A tyrosine on a short stretch of helix is the most distinctive residue of this site on ferrous iron transport protein A from Corynebacterium, an aromatic ring set between loops that carry acidic side chains. The binder was an antibody Fv. All structures and effects described here were computed, and none was confirmed by experiment.

Target sequence: MIAILAEMEKGQRGRLDGIDHDNVSPECYRRFSQLGFREGCSIEITHHTAGGGVVVRVGSSRYALDAHTARAMRLQV

Starting Fv: VH: EVQLVESGGGLVQPKGSLKLSCAASGFTIKHISFNWVRQAPGKGLEWVARIQSKAKNYVTYYADSVKDRFTISRDDSQSMLYLQMNNLKTEDTAMYYCVRDRFKYWGQGTSVTVSS VL: DIQMTQSPASLSASVGETVTITCRASGNIKGYLAWFQQKQGKSPQLLVYNADLLRDGVPSRFSGSGSGTQYSLKINSLQPEDFGSYYCQHYYSHPYTFGGGTKLEIK

A model of the two together, with the target as the first chain:
Amino acid sequence: MIAILAEMEKGQRGRLDGIDHDNVSPECYRRFSQLGFREGCSIEITHHTAGGGVVVRVGSSRYALDAHTARAMRLQV
Amino acid sequence: EVQLVESGGGLVQPKGSLKLSCAASGFTIKHISFNWVRQAPGKGLEWVARIQSKAKNYVTYYADSVKDRFTISRDDSQSMLYLQMNNLKTEDTAMYYCVRDRFKYWGQGTSVTVSS
Amino acid sequence: DIQMTQSPASLSASVGETVTITCRASGNIKGYLAWFQQKQGKSPQLLVYNADLLRDGVPSRFSGSGSGTQYSLKINSLQPEDFGSYYCQHYYSHPYTFGGGTKLEIK
Repeated sequence: MIAILAEMEKGQRGRLDGIDHDNVSPECYRRFSQLGFREGCSIEITHHTAGGGVVVRVGSSRYALDAHTARAMRLQV
Repeated sequence: EVQLVESGGGLVQPKGSLKLSCAASGFTIKHISFNWVRQAPGKGLEWVARIQSKAKNYVTYYADSVKDRFTISRDDSQSMLYLQMNNLKTEDTAMYYCVRDRFKYWGQGTSVTVSS
Repeated sequence: DIQMTQSPASLSASVGETVTITCRASGNIKGYLAWFQQKQGKSPQLLVYNADLLRDGVPSRFSGSGSGTQYSLKINSLQPEDFGSYYCQHYYSHPYTFGGGTKLEIK
């Protein structure tokens, strides 16, 4: 099942299916790829933030994603 | 597993019409954009059309070579993608592939032959 | 519209050699470039996306590089299963376009 990251619950985990490049500029997409957001990477939702954002764990790193970015990420759960 | 299965290809005369289907399985399609890509016999790949998800209001894009003749569409409840092809020309002869947004998953293709 | 010029159109090489295929875009595509392999009679398969990121399961002997308008796919230590056609594609803006392809033949 494919889910939108922004709609997932705290503690859920999935593998990145893709980042919607229509909502995320080519440069932003590349920067996320450089940070480790590549297809198949494991992503765990740590918690939601005010304004609809989400904090996630990717490998040993944690990232705060704004609502726009969280709506652009699809995960295979 | 993710699967895309095209159907509806065949032999058709010039100026005729044909509707291709793509059945998607192994995932929910509502958040995914899709493409049609074609390959004429012995030739390279050509992108044909794209349809975005419901969240993007199903916006469509077309290659100039097919614009106003082809219509891409989808039925999210049935997990189906379509390509309506009208006013077909011999240069539309190709294998037609259904492809997910990031081009990671391709169907096996369905063959369309346009000949007089 | 951004056009992709791919070279060479065909290439013969021996097993164990290193080969490089190039693509030039007519405008800056900012790394939004993919490489595909197509075996005869089969659908294309994604090898590289975002210019230099390997799809999971692709052997590490494949690598992509480049930025701006110039991009390359390198195959180190060529294997018999690498025979086939290779295509680049940009997905920076509509319309998306493919390079003309490179047919890689094993000597």

The prefixes H: and L: mark heavy- and light-chain residues, numbered sequentially along each chain, and residues without a prefix belong to the target. Initially, the light chain covered the helical residues Pro26, Tyr29, Arg30 and Ser33. CDR-H1 lay against the strand residues Ile2, Ile4 and Arg74, CDR-H2 met the loop bearing Asp20 and Asp22, and CDR-H3 reached Asp17, Tyr29, Glu39 and Arg74. Each trial was compared with the best design so far, termed the parent.

In the first trial, H:Arg102→Gly/H:Lys104→Arg was predicted to strengthen binding greatly. H:Arg102 in CDR-H3 had packed against Tyr29 and hydrogen-bonded to it, whereas glycine merely grazed His21. H:Arg104 preserved the salt bridge to Glu39. Removing a bulky side chain may have let the light chain settle differently on the helix, since L:Tyr49 now met Tyr29 and L:Asn50 met Pro26. Both changes were carried forward, their separate contributions unresolved.

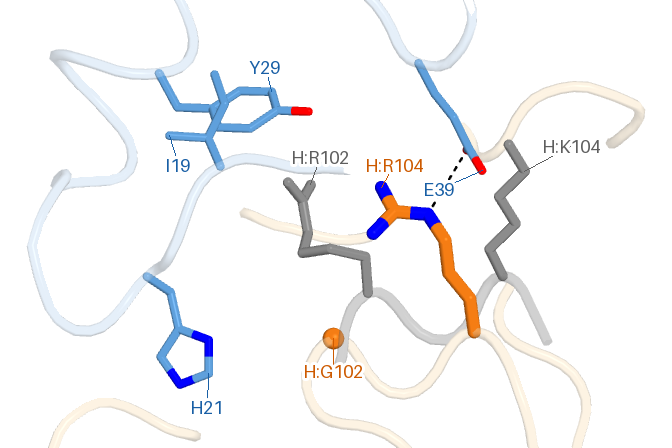
H:Arg102→Gly/H:Lys104→Arg beside His21, Tyr29 and Glu39, with old side chains in gray, new ones in orange and target residues in blue. Each close-up shows one of several predicted models, with close polar atoms joined by dashes; the discussion ignores those that don't recur across predictions.

H:Arg50→Gly/L:Leu53→Gln was predicted to be strongly deleterious. Glycine removed the CDR-H2 salt bridge to Asp22, and the hydrogen bond from L:Tyr96 to neighbouring His21 also disappeared. In CDR-L2, glutamine exchanged leucine's packing against Tyr29 for a hydrogen bond to Ser33. That bond apparently could not repay the loss of a charge pair and a nonpolar contact, and the parent was retained.

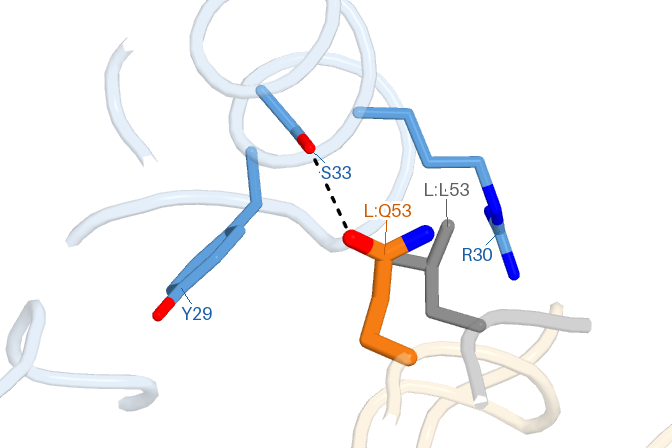
L:Leu53→Gln near Tyr29, Arg30 and Ser33.

H:Ser33→Thr/H:Gln52→Arg/L:Leu54→Asp was predicted to stabilize the complex, and this variant became the parent. H:Gln52 in CDR-H2 had offered Asp22 a hydrogen bond; arginine lay against that residue and formed salt bridges with both it and Asp20. A long, positive side chain suits such clustered carboxylates and was the likeliest source of the gain, because neither H:Thr33 nor L:Asp54 made a persistent target contact.

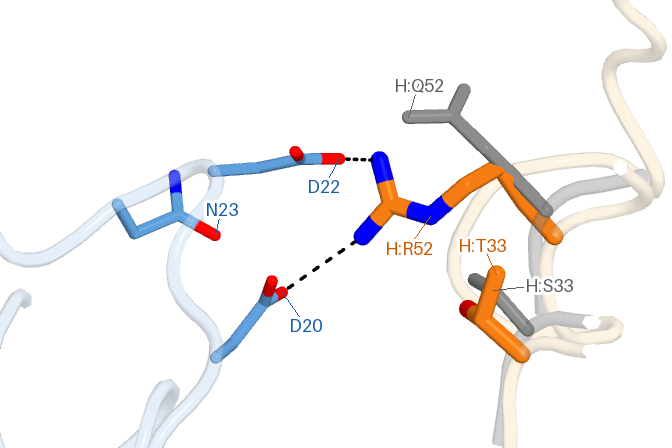
H:Ser33→Thr/H:Gln52→Arg with Asp20, Asp22 and Asn23.

A large loss of binding strength was predicted for H:Arg100→Ser/L:Tyr96→Asn, which was discarded. H:Arg100 in CDR-H3 had paired with Asp17, despite lying near the like charge of Arg74, and L:Tyr96 in CDR-L3 had hydrogen-bonded to His21. Both replacements were probably too short to reach these partners. The Fv shifted on the target, and H:Thr28 lost its hold on Met1 and the Ile2 backbone.

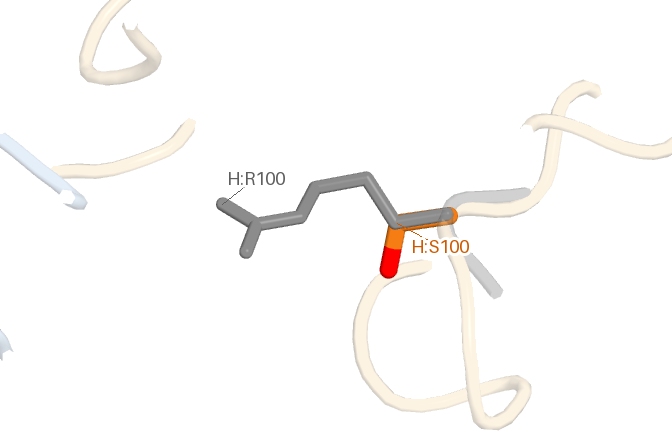
H:Arg100→Ser, with the parent superposed on the new pose and no target residue near enough to show.

H:Arg100→Trp/H:Asp101→Tyr was predicted to destabilize the complex severely. Tryptophan gave up the Asp17 salt bridge and only brushed Ile2 and Arg74. Tyrosine removed a negative charge from the vicinity of Asp20 and Asp22, packed against Asp17, Gly18, Asp20 and Arg74, and hydrogen-bonded to the backbone of Gly18 and Ile19. These additions came with a displaced pose, suggesting that the aromatic pair fitted only at the expense of contacts elsewhere. The parent stood.

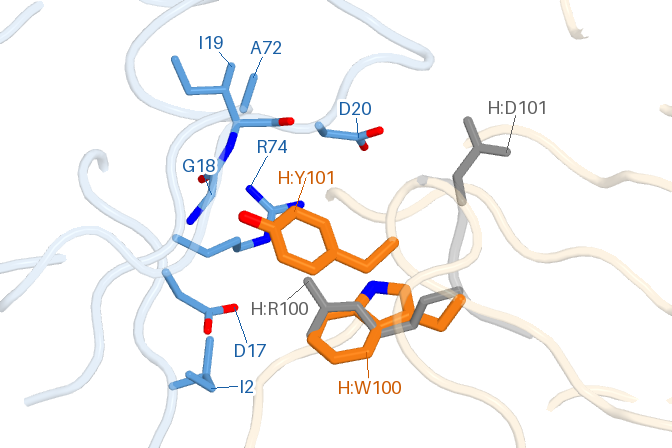
H:Arg100→Trp/H:Asp101→Tyr near Ile2, Asp17 to Asp20 and Arg74, with the parent superposed on the new pose.

H:Arg52→Asn/H:Arg104→Asn/L:Asp54→Leu was predicted to weaken binding markedly and was not kept. The asparagines scarcely reached Asp22 and Glu39, so the salt bridges that the arginines had made to both acidic loops were gone. H:Lys56 took over the pairing with Asp20 and Asp22, and L:Leu54 gained a backbone hydrogen bond to Arg38. Neither seemed to compensate for withdrawing positive charge from both regions at once.

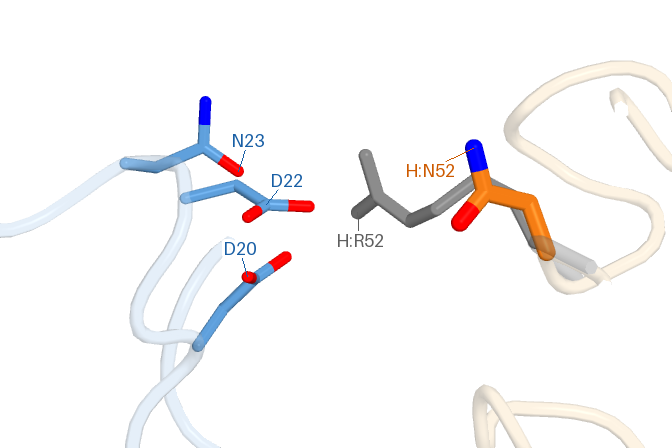
H:Arg52→Asn beside Asp20, Asp22 and Asn23.

For L:Gly31→Ser/L:Tyr96→Met, the predicted effect was strongly deleterious, leaving the parent in place. Serine in CDR-L1 remained peripheral, just skimming Pro26 and Arg30. Methionine, lacking tyrosine's hydroxyl, lost the hydrogen bond to His21, and the distant H:Thr28 contacts lapsed too. Together with the earlier asparagine variant, this suggested a need for a long hydrogen-bonding side chain at L:96, although neither trial isolated it.

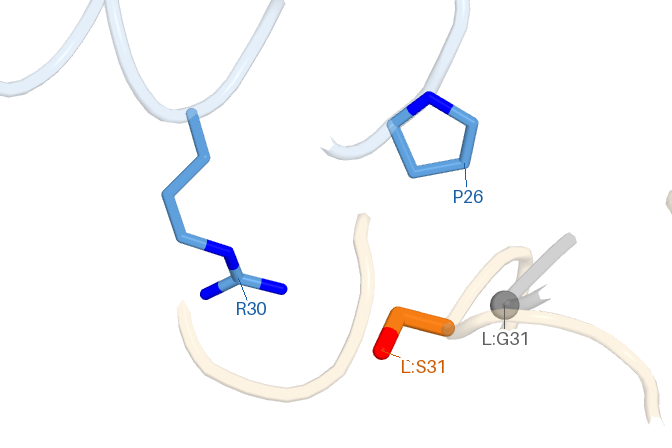
L:Gly31→Ser next to Pro26 and Arg30.

H:Arg100→Leu/L:Lys30→Leu/L:Tyr91→His was predicted to destabilize the complex substantially and was rejected. H:Leu100 could not pair with Asp17, and the smaller ring of L:His91 largely lost the packing that tyrosine had provided against His21. L:30 stayed at the fringe of Pro26. The pose moved again, suggesting that the Asp17 salt bridge helped to position the Fv and outweighed any repulsion from Arg74.

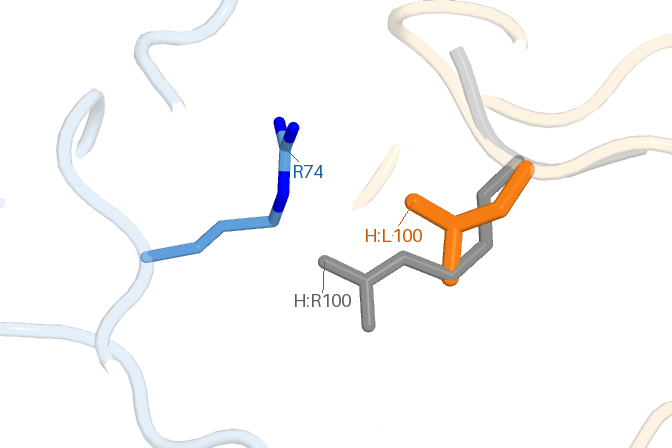
H:Arg100→Leu near Arg74, with the parent superposed on the new pose.

H:Arg104→Asn/L:Tyr49→Arg was predicted to be beneficial and supplied the next parent. At framework position L:49, arginine preserved tyrosine's packing against Tyr29 while adding a hydrogen bond to it and a salt bridge to Glu39. H:Asn104 held Glu39 through a hydrogen bond in place of the former salt bridge. Nearby, L:Arg55 paired with Glu39 and L:Asp54 with Arg38. H:Asn104 had earlier appeared in an unfavorable variant; here it was plausibly accommodated because the light chain now supplied the positive charge.

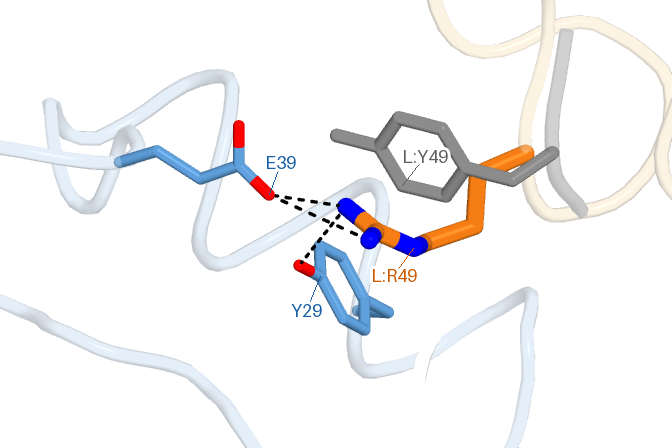
L:Tyr49→Arg with Tyr29 and Glu39.

L:Gly31→Asn/L:Leu53→Tyr was predicted to be neutral, so the parent was unchanged. Asparagine packed against Pro26, which glycine had hardly reached. Tyrosine maintained leucine's contacts with Tyr29 and Ser33, extended to Arg38, and hydrogen-bonded to Ser33 and Arg38, while H:Asn104 lost its bond to Glu39. This edge of the site evidently had room for larger residues, but the added contacts brought no net gain.

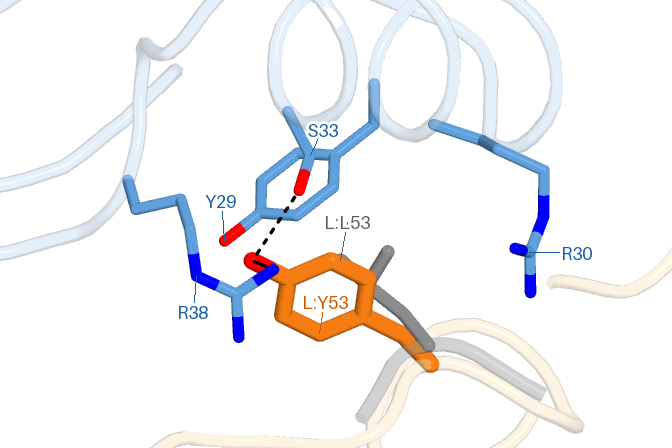
L:Leu53→Tyr among Tyr29, Arg30, Ser33 and Arg38.

H:Thr28→Ser/L:Tyr32→Thr/L:Asp52→Gly was predicted to be highly deleterious and was dropped. In the parent, H:Thr28 had engaged Met1 and the Ile2 backbone, L:Tyr32 in CDR-L1 had rested against Pro26, and L:Asp52 had paired with Arg30. The variant could not be placed reliably, so its contacts were unknown. Shortening these widely separated side chains may have loosened several anchors together.

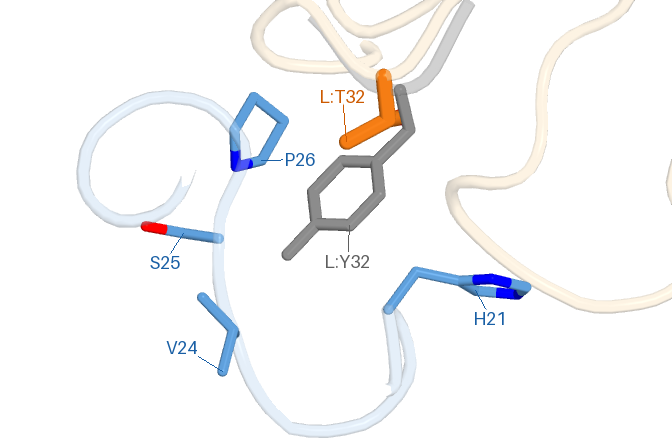
L:Tyr32→Thr near His21, Val24, Ser25 and Pro26, with the variant superposed on the parent's pose.

Binding was predicted to weaken sharply with H:Asp101→Glu/L:Tyr32→Asp, and the parent was kept. Again no dependable pose emerged. Glutamate lengthened a negative side chain already close to Asp20 and Asp22, while aspartate replaced the ring against Pro26 with a small charged group. Charge repulsion and lost packing were both plausible causes.

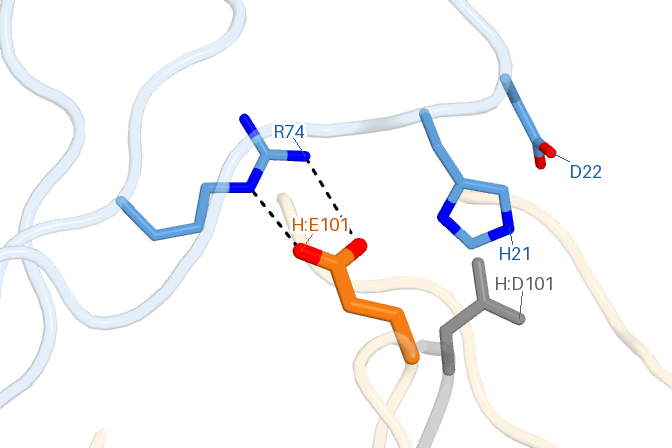
H:Asp101→Glu near His21, Asp22 and Arg74.

H:Asn104→Phe/L:Leu53→Val was predicted to weaken binding and went no further. Phenylalanine could not reproduce asparagine's hydrogen bond to Glu39. Valine still packed against Tyr29 but met Arg30 instead of Ser33, and the salt bridge between L:Asp54 and Arg38 was lost. The loop bearing Arg38 and Glu39 thus had fewer polar partners, which may account for the decline.

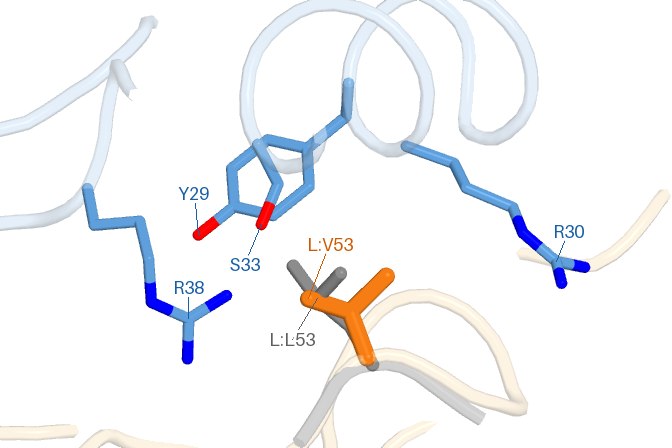
L:Leu53→Val near Tyr29, Arg30, Ser33 and Arg38.

The prediction for H:Phe27→Tyr/L:Lys30→Arg/L:Arg55→Lys was deleterious, and the parent remained. Tyrosine lost phenylalanine's packing against Ile2, perhaps because its hydroxyl fitted poorly there, and nearby H:Thr28 and H:Ile32 also lost packing contacts. L:Lys55 retained its charge but not the salt bridge to Glu39, while L:Arg30 only grazed Pro26 and Glu27. Even conservative replacements therefore failed to preserve the modelled interactions.

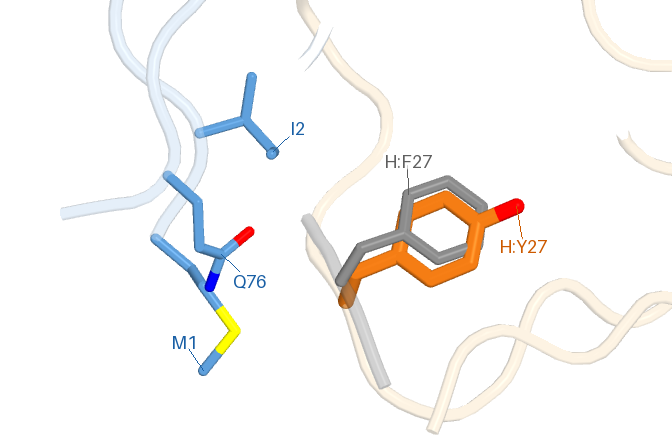
H:Phe27→Tyr beside Met1, Ile2 and Gln76.

L:Tyr32→Phe/L:Leu53→Thr was predicted to destabilize the complex greatly and was set aside. Phenylalanine still packed against Pro26, and threonine kept the contact with Tyr29 while losing that with Ser33. These small differences did not explain so large an effect. The missing tyrosine hydroxyl or the shorter, more polar residue at L:53 may have been responsible.

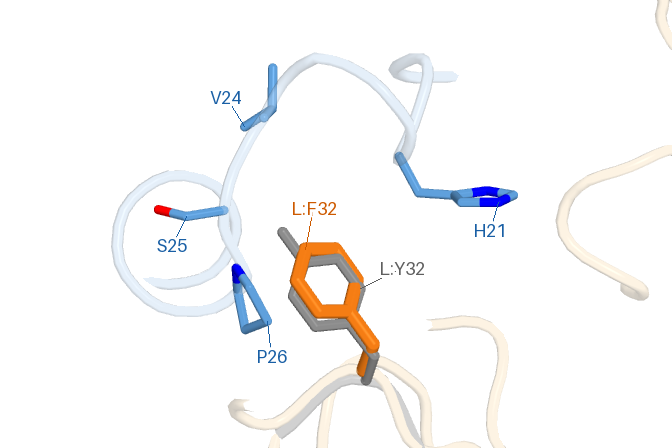
L:Tyr32→Phe near His21, Val24, Ser25 and Pro26.

H:Arg50→Leu/L:Lys30→Leu was predicted to be severely deleterious, so it was not adopted. H:Leu50 abolished the salt bridge to Asp22, and H:Arg52 no longer packed against that residue. L:Leu30, like the lysine before it, hardly touched Pro26. Since neither glycine nor leucine at H:50 had contacted the target, loss of arginine's charge and reach was the more likely explanation.

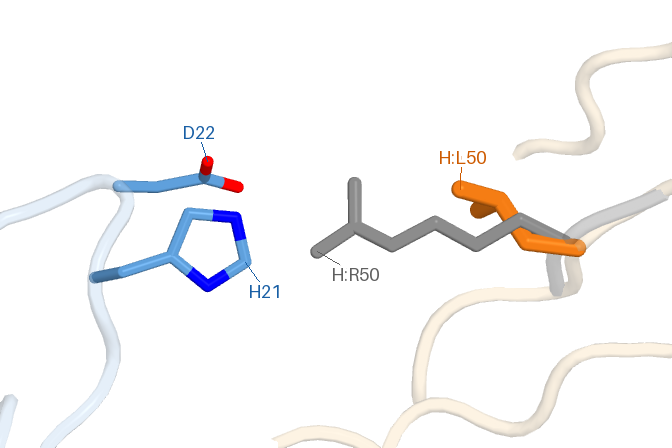
H:Arg50→Leu next to His21 and Asp22.

H:Arg100→Ser/L:Asp52→Ser was predicted to destabilize the complex, and the parent was preserved. H:Ser100 again left Asp17 unpaired, while L:Ser52 reduced the salt bridge with Arg30 to a hydrogen bond. New backbone hydrogen bonds from H:Gly26 and H:Thr28 to Ile2 apparently did not offset the loss of charge complementarity on both chains.

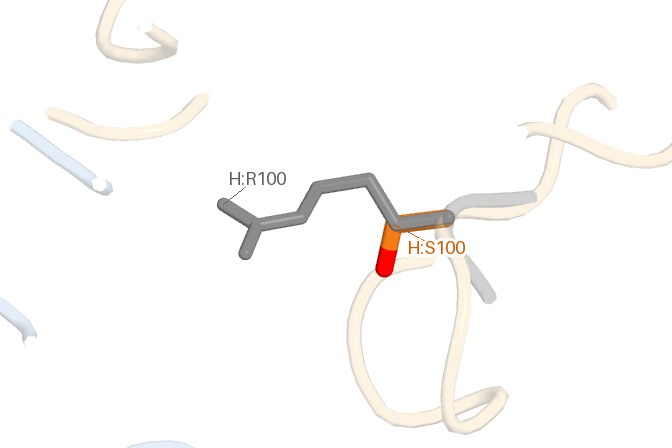
H:Arg100→Ser, with the parent superposed on the new pose and no target residue within the view.

H:His31→Tyr/L:Leu53→Asn was predicted to weaken binding considerably and was discarded. In CDR-H1, tyrosine kept histidine's packing against Ala3 and Ile4, added Ile2 and hydrogen-bonded to Glu7. However, H:Thr28 and H:Ile32 lost their contacts with Ile2, as though the larger ring had displaced them. L:Asn53 meanwhile surrendered most of leucine's packing against Tyr29 and Ser33, so either change could have contributed.

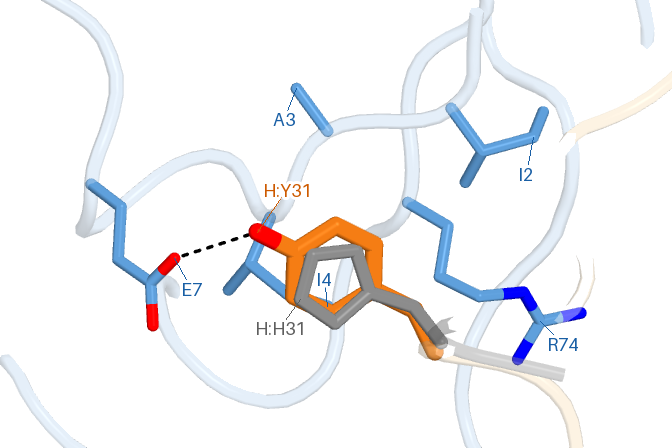
H:His31→Tyr with Ile2, Ala3, Ile4, Glu7 and Arg74.

The best design overall came from the ninth trial and differed from the start by H:Ser33→Thr/H:Gln52→Arg/H:Arg102→Gly/H:Lys104→Asn/L:Tyr49→Arg/L:Leu54→Asp. It was predicted to bind far more strongly than the starting Fv, and its interface was modelled with confidence.

Final Fv: VH: EVQLVESGGGLVQPKGSLKLSCAASGFTIKHITFNWVRQAPGKGLEWVARIRSKAKNYVTYYADSVKDRFTISRDDSQSMLYLQMNNLKTEDTAMYYCVRDGFNYWGQGTSVTVSS VL: DIQMTQSPASLSASVGETVTITCRASGNIKGYLAWFQQKQGKSPQLLVRNADLDRDGVPSRFSGSGSGTQYSLKINSLQPEDFGSYYCQHYYSHPYTFGGGTKLEIK

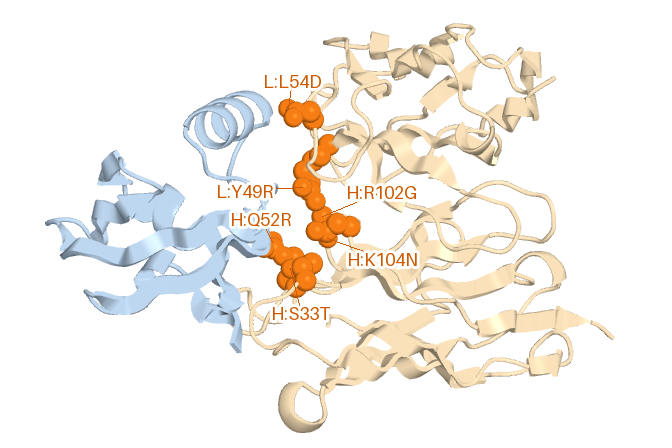
The final complex, with the target in pale blue, the Fv in pale orange and side chains that differ from the start as orange spheres.

Taken together, the predictions favored a binder that matched the target's charges locally, although every position was tested alongside others. The acidic residues were best met by arginines: H:Arg100 for Asp17, H:Arg50 and H:Arg52 for the Asp20 and Asp22 loop, and L:Arg49 and L:Arg55 for Glu39, supported by polar H:Asn104. The basic residues were met by aspartates, L:Asp52 for Arg30 and L:Asp54 and L:Asp56 for Arg38.

Between these charge pairs, the predictions favored close packing. Tyr29 was suited by L:Arg49 and by leucine or tyrosine at L:53, with glycine at H:102 probably leaving room. Pro26 and His21 were served by tyrosines at L:32, L:91 and L:96, and the N-terminal strand by H:Phe27, H:Thr28, H:His31 and H:Ile32. The changes to avoid were those that removed arginine from H:50, H:52 or H:100, replaced the light-chain tyrosines facing Pro26 and His21, put smaller or amide side chains at L:53, or enlarged residues in CDR-H1 and CDR-H3 to gain local contacts while disturbing the established ones.